# Reshaping a nanobody against a Corynebacterium regulator

The target is a predicted transcriptional regulator from Corynebacterium, or possibly one domain of it. The site spans a helical surface and its adjoining loop, together with a nearby strand hairpin.

Target sequence: MLSSKDLPIYQRKADLFKGLAHPYRIRALEIIATNNEVSVGQITKEMDLEASHVSQHLKVLRKFGLVSSQREGLVVYYRLTYPEVADFLKVSRSLLKRMAGEDA

Starting nanobody (VHH): QVQLQESGGGLVQAGGSLRLSCVASGRTSNIEAMVWFRQAPGKERKFVAAIADDRTDYAESVKGRFTISRDNAKNTVHLQMNSLKPEDTAVYYCHSRDSRTGQAYWGKGTQVTVSS

The two are predicted to dock like this:
């Protein structure tokens, strides 16, 4: 086994984190995780952003495999593809609290 | 919870018309769209038409023949089906989802049969 395919899992992990690396994408993921399967209209309303910006971030999340979409006519619904994504959000919140000193 | 009830199905000759209705009741405040699907025997359910606010959308196979509309109460949606063809024969289902939870609601379906 050699370097040309030596790191597929590390590259896949890196791509996963690229998908997460934006405040608006983290916020969108939290909305989806909390509400299960949520319309783009509802996400847009909760984020208080322009619909096109929300849609662009949702497209990035979908590209990196973090969310799945289903179009039903005029409405697009988003869900977490894997429930473990919610666990990443939870663990990262815990880590940030520890990094900030926990009792702050 | 939301209940959906379809009506208006039946037997009609090719070229004829039918008007389907779907009444939504219960906790409808988080319903953004009402959607019609249809399912022919042995096939997957397929999108037919949808309405959300003033926007409408149609499957290519029904454009120009079917019209979806909403009445003033917004709890009733209609599907006017004109120029019906035998290939339109299916059970027609009214569908919606809660915009926050994705909870799916389906009616029991209404049979539409188009004879040649």
């Amino acid at each position: 086994m050699l370097s040309s395919k030596d790191l597929p899992i590390y590259q896949r992990k890196a791509d996963l984190f690229k998908g997460l690396a934006h405040p608006y994408r983290i916020r969108a993921l939290e909305i989806i995780a909390t509400n299960n399967e949520v319309s783009v209209g509802q996400i847009t309303k909760e984020m208080d952003l322009e619909a096109s910006h929300v849609s662009q971030h949702l497209k990035v999340l979908r590209k990196f495999g973090l969310v799945s979409s289903q179009r039903e006519g005029l409405v697009v619904y988003y869900r977490l593809t894997y429930p473990e994504v919610a666990d990443f959000l939870k663990v990262s919140r815990s880590l940030l609290k520890r990094m900030a000193g926990e009792d702050a | 919870q939301v209940q959906l009830q379809e009506s208006g199905g039946g037997l009609v000759q090719a070229g004829g018309s039918l008007r389907l209705s779907c009444v939504a009741s219960g906790r409808t405040s988080n319903i953004e769209a009402m959607v019609w699907f249809r399912q022919a025997p042995g096939k997957e359910r397929k999108f037919v038409a949808a309405i959300a606010d003033d926007r409408t959308d149609y499957a290519e196979s029904v454009k120009g023949r079917f019209t979806i509309s909403r009445d003033n109460a917004k709890n009733t949606v209609h599907l006017q089906m004109n120029s019906l063809k035998p290939e339109d024969t299916a059970v027609y289902y009214c569908h919606s989802r809660d915009s926050r939870t994705g909870q799916a609601y389906w009616g029991k379906g209404t049979q539409v049969t188009v004879s040649s």

Numbering runs sequentially along each chain and follows no antibody scheme. All structures and outcomes here come from computation, and none from an assay.

At the start, the binder's CDR3 runs along target residues Asn35 to Ser39 and reaches Gln42 and Glu46 on the helix. Its CDR2 gathers around target Leu74, in the turn of the hairpin between Glu72 and Tyr77.

## 1. S99F, T101S, A104S

In CDR3, Ser99 hydrogen-bonds to the target's Ser39 backbone and to Gln42, Thr101 bonds to target Asn36 and Glu37, and Ala104 has no steady contact. After these swaps, the predicted affinity is lower than the starting design's.

The variant cannot be placed with confidence. Phenylalanine may be too bulky for the polar niche at 99, though no swap is isolated.

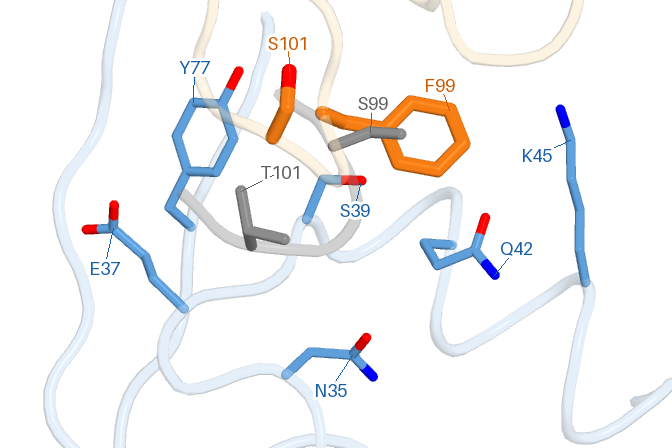
S99F and T101S near target Glu37, Ser39 and Gln42, with old side chains gray, new ones orange and target residues blue. Each close-up shows one of several predicted models, with close polar atoms joined by dashes; some don't hold up in repeat predictions, and the text doesn't count them.

## 2. R55T, D57H, G102S

Arg55 and Asp57 of CDR2 rest against target Leu74, while Gly102 of CDR3 pairs its backbone with that of target Glu37. After the swaps, the binder is predicted to bind more loosely, so the starting design stays.

No reliable pose emerges, which leaves the cause open.

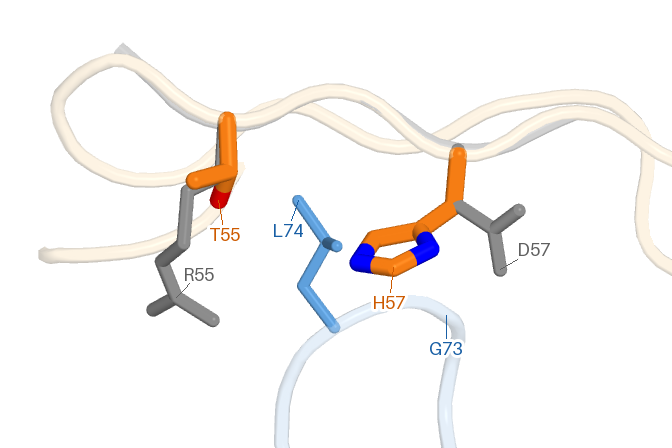
D57H and R55T laid onto the earlier design's pose, beside target Gly73 and Leu74.

## 3. A33E

Ala33 of CDR1 only grazes target Val75. With A33E in place, predicted binding rises sharply, and this becomes the best design so far.

The glutamate lies against target Gly73, Leu74 and Val75 and hydrogen-bonds to the Leu74 backbone. It probably fills a gap beside the turn that alanine is too short to cross.

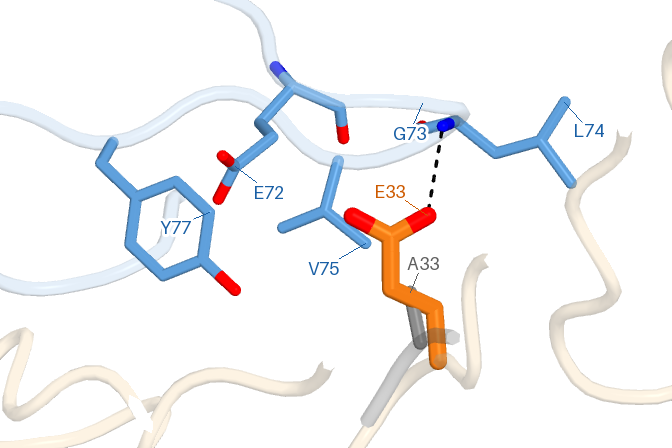
A33E beside target Gly73, Leu74 and Val75.

## 4. A50P, A52F, G102I

Ala50 and Ala52 of CDR2 both contact target Leu74, and Gly102 holds the backbone of target Glu37. This variant is predicted to perform far worse than the best design so far.

Its position on the target is uncertain. Proline could disturb the binder's strand, and either large side chain could crowd the interface.

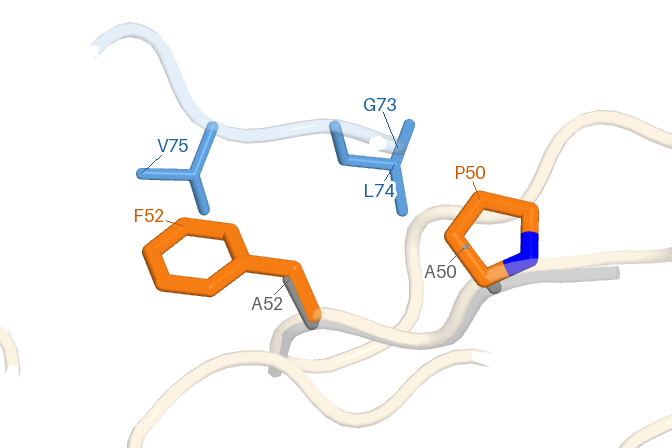
A52F and A50P laid onto the earlier design's pose, near target Gly73, Leu74 and Val75.

## 5. E33Q, A52L, A104K

Glu33 sits against the target's turn, Ala52 touches target Leu74, and Ala104 has no lasting contact. With these swaps, affinity is expected to increase, and all three are carried forward.

Gln33 hydrogen-bonds to the backbones of target Glu72 and Leu74 and still leans on Val75. Leu52 meets Leu74, Lys104 stays free, and the binder's His95 and Arg97 lose their packing against Glu72. A neutral amide that donates hydrogen bonds plausibly suits this acidic neighborhood, but the credit cannot be divided.

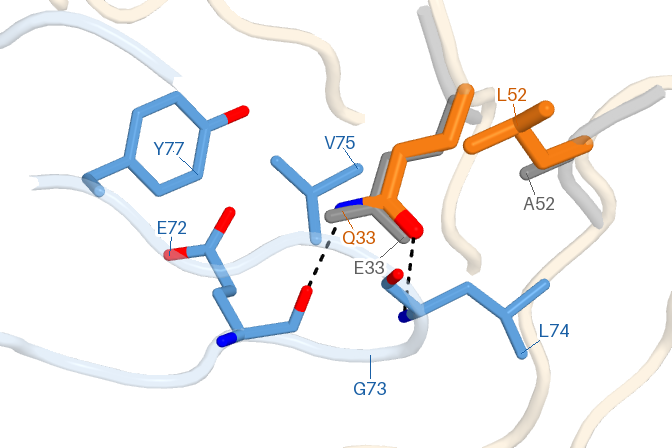
E33Q and A52L near target Glu72, Leu74 and Val75.

## 6. H95Y, S99L, G102N

His95 of CDR3 hydrogen-bonds to target Glu72, Ser99 to target Ser39 and Gln42, and Gly102 to target Glu37. After the swaps, the computed affinity is much lower than that of the best design so far.

Tyr95 and Asn102 keep those partners, but Leu99 makes no steady contact. The binder's Glu32 also loses its bond to Ser39, and its Arg100 lets go of Gln42 and Glu46. The loop seems to have loosened from the helix.

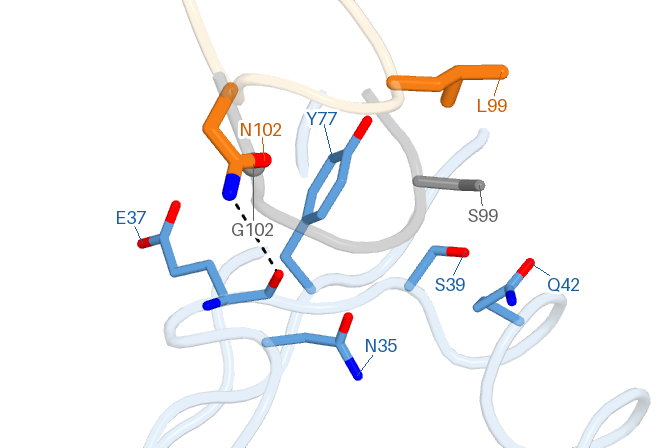
S99L and G102N near target Glu37, Ser39 and Gln42.

## 7. I51M, R100H, T101L

Ile51 of CDR2 brushes target Leu74. Arg100 lies on target Asn35 and Gln42 and forms a salt bridge with Glu46, while Thr101 pairs with the Glu37 backbone. After the swaps, the binder is predicted to bind far more loosely.

Met51 remains peripheral, His100 keeps only Gln42, and Leu101 just skims Asn35. The binder's Ser99 also loses its hydrogen bonds, suggesting that these CDR3 residues hold one another in register.

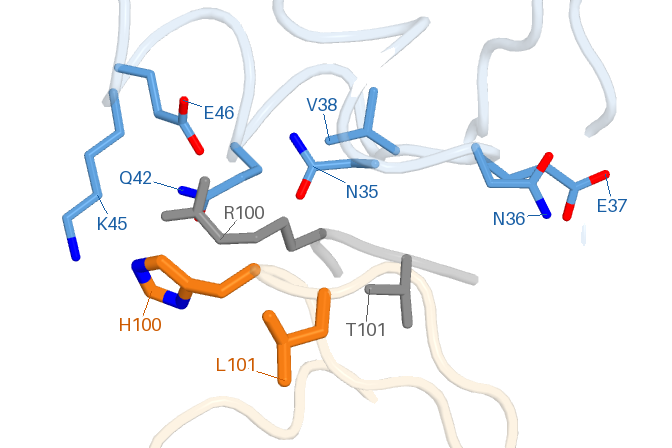
R100H and T101L near target Asn35, Glu37, Gln42 and Glu46.

## 8. S99T

Ser99 bonds to the target's Ser39 backbone and to Gln42. With S99T in place, predicted binding falls.

Threonine keeps those bonds and adds packing on Gln42, and the binder gains contacts with target Val75 and Asn36. The contacts do not explain the loss.

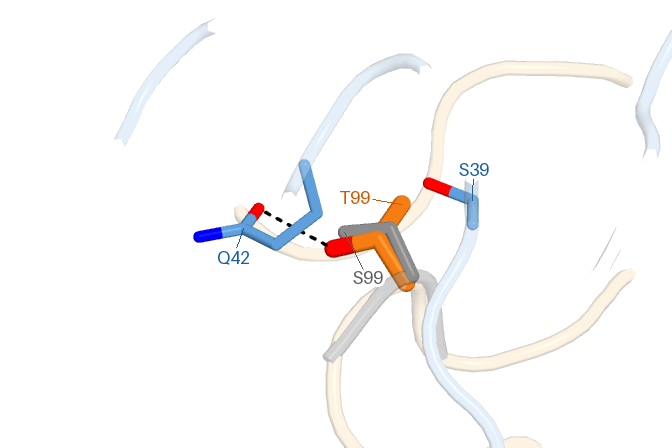
S99T beside target Ser39 and Gln42.

## 9. R100Q

Arg100 stretches across target Asn35 and Gln42 to Glu46. The R100Q variant is expected to perform worse than the best design so far.

Glutamine still covers Asn35 and Gln42, but it is shorter and uncharged. Losing touch with Glu46 is the likely cost.

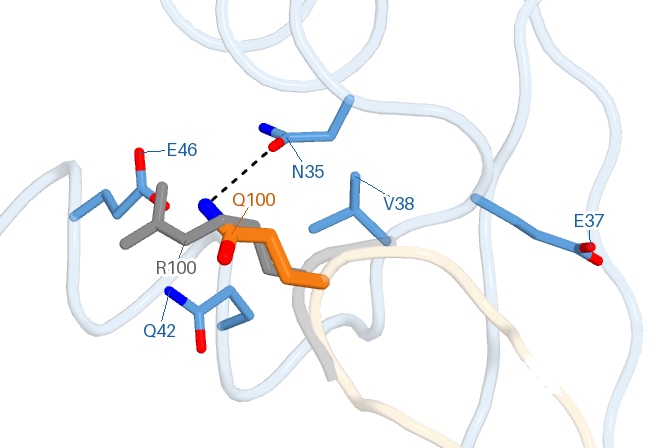
R100Q near target Asn35, Gln42 and Glu46.

## 10. T56I, R100G, G102Y

Thr56 of CDR2 hardly reaches target Leu74, Arg100 spans the target helix, and Gly102 pairs with target Glu37. With these swaps, affinity is expected to drop steeply.

The pose shifts. Ile56 stays marginal, Gly100 has no steady contact, and Tyr102 settles against target Val38, Ser39, Gln42 and Tyr77. The binder's Glu32 and Ser99 lose their bonds to Ser39, and its Leu52 leaves Leu74. The ring's new contacts apparently cannot make up for the original arrangement.

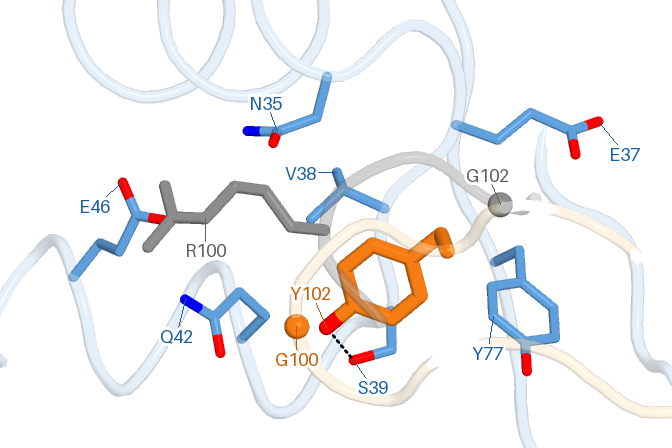
G102Y and R100G near target Val38, Ser39, Gln42, Glu46 and Tyr77.

## 11. D57K, D98N, R100M

Asp57 rests on target Leu74, Asp98 of CDR3 lightly touches target Glu37 and Tyr77, and Arg100 makes its salt bridge with target Glu46. After the swaps, the predicted affinity is higher, giving a new best design so far.

Lys57 covers Gly73 and Leu74 and bonds to the Gly73 backbone, despite the like charge of target Arg71 nearby. Asn98 remains marginal but removes a negative charge near Glu37. Met100 lies along Asn35, Gln42 and Glu46, so packing may be able to replace the salt bridge. Any of these could contribute.

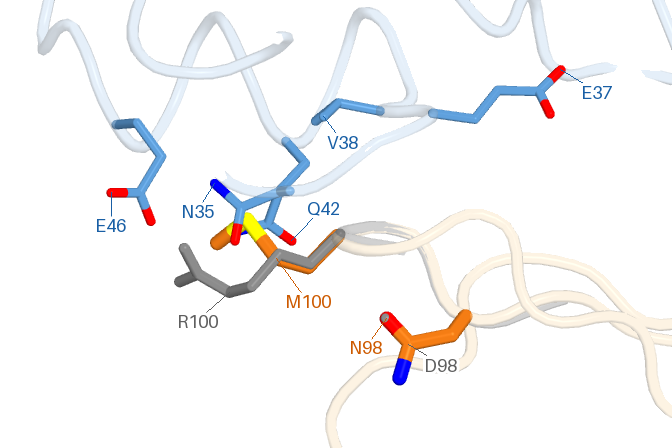
R100M and D98N near target Asn35, Glu37, Gln42 and Glu46.

## 12. T56V

Thr56 sits at the fringe of target Leu74. After T56V, the binder is predicted to bind about as before, and threonine is retained.

Valine has much the same shape and is equally remote, so the hydroxyl seems to matter little.

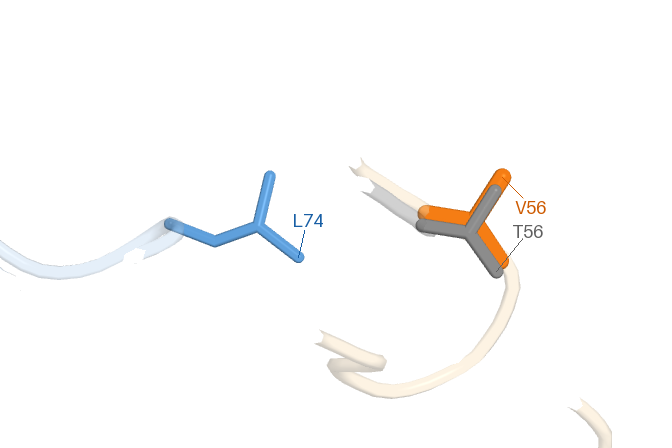
T56V near target Leu74.

## 13. I51V, R97S, S99T

Ile51 grazes target Leu74. Arg97 of CDR3 forms salt bridges with target Glu37 and Glu72 and lies on Tyr77, while Ser99 engages target Ser39 and Gln42. With the swaps in place, modelled binding falls.

Val51 and Thr99 keep their predecessors' contacts. Ser97 still reaches Glu72 and Tyr77 but cannot form salt bridges, and the binder's Met100 slips off Glu46. The missing charge may hurt, although S99T was already unfavorable alone.

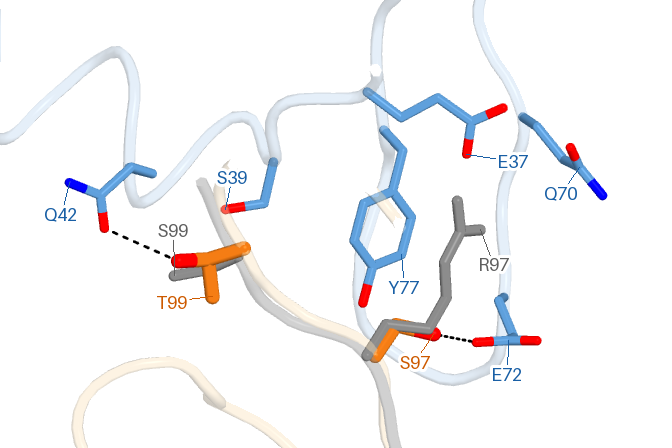
S99T and R97S near target Glu37, Ser39, Gln42, Glu72 and Tyr77.

## 14. A50V, R55S, R97K

Ala50 and Arg55 press on target Leu74, and Arg97 bridges target Glu37 and Glu72. This variant is predicted to perform worse than the best design so far.

Val50 still meets Leu74 and Lys97 keeps the salt bridges, but Ser55 scarcely reaches the target. The binder's Lys57 and framework Phe47 both lose target Gly73, so a poorer fit around the turn is a plausible cause.

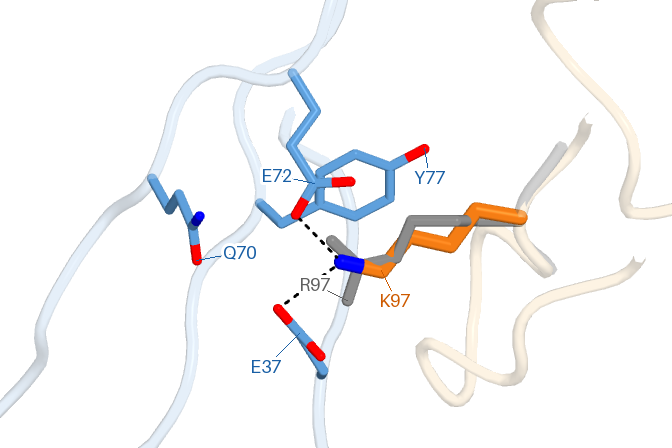
R97K near target Glu37, Glu72 and Tyr77.

## 15. Q33A, K57D, M100R

Gln33 and Lys57 hydrogen-bond to the backbone of the target's turn, and Met100 lies on the target helix. The swaps return all three to their starting residues, and affinity is expected to decrease greatly.

Arg100 regains its salt bridge with Glu46, but Ala33 hardly contacts Val75 and Asp57 keeps only Leu74. The lost grip on the turn likely matters most, given the effect of A33E alone.

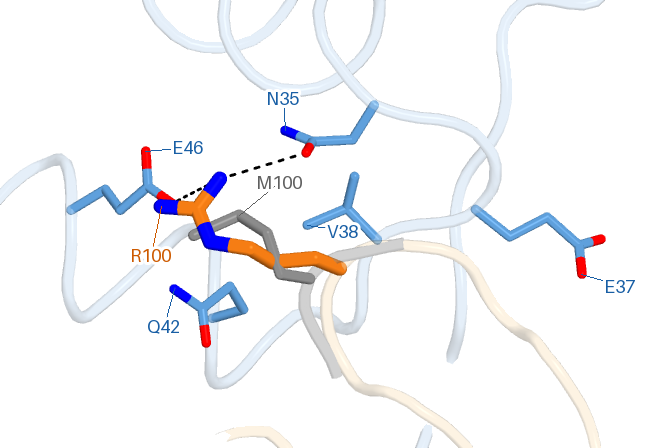
M100R near target Asn35, Gln42 and Glu46.

## 16. T56I, K57T, R97K

Thr56 skirts target Leu74, Lys57 holds target Gly73 and Leu74, and Arg97 pairs with target Glu37 and Glu72. After the swaps, the computed affinity is lower.

Ile56 stays on the margin, Thr57 loses Gly73, and Lys97 keeps Glu37 and Tyr77 but loses Glu72. Either loss could account for the decline.

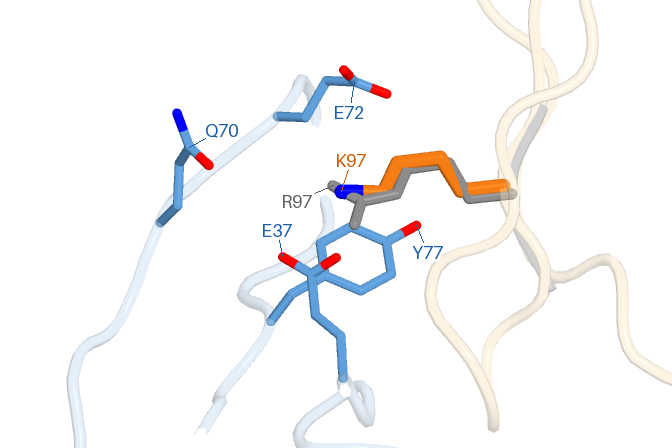
R97K beside target Glu37, Glu72 and Tyr77.

## The resulting design

The best overall is variant 11, which differs from the start by A33Q, A52L, D57K, D98N, R100M and A104K. Its interface is modelled with confidence, and it is predicted to bind far better than the starting nanobody.

Final sequence: QVQLQESGGGLVQAGGSLRLSCVASGRTSNIEQMVWFRQAPGKERKFVAAILDDRTKYAESVKGRFTISRDNAKNTVHLQMNSLKPEDTAVYYCHSRNSMTGQKYWGKGTQVTVSS

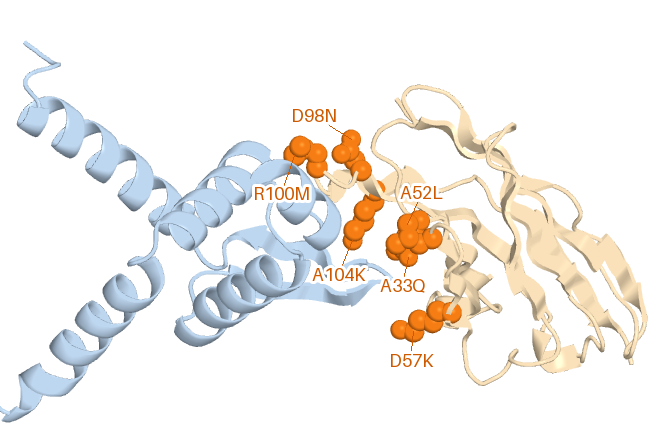
The whole final complex, with the target pale blue, the binder pale orange and side chains that differ from the start as orange spheres.

## What this target wants

At the target's Glu72 to Val75 turn, the predictions favor side chains long enough to hydrogen-bond to the backbone. Binder position 33 is the clearest case, with glutamate or glutamine, and Lys57 appears to play a similar part. Binder Ala50, Leu52 and Arg55 surround target Leu74, while position 56 accepts threonine or valine.

Along CDR3, they favor keeping His95 against target Glu72 and Arg97 between target Glu37 and Glu72. Position 99 does best as serine, which shares target Ser39 with binder Glu32. Position 100 seems to need a long, flexible side chain that reaches target Glu46, either methionine or arginine. Thr101 and Gly102 supply the backbone pairing with target Glu37.

The predictions argue against enlarging binder residue 99, shortening 100 so that it misses Glu46, or returning to alanine at 33. Replacing Arg97, Thr101 or Gly102 also looks unfavorable, though these were only changed alongside other swaps. Extra contacts alone do not ensure better predicted binding, especially when CDR3 loses its backbone pairing with the target.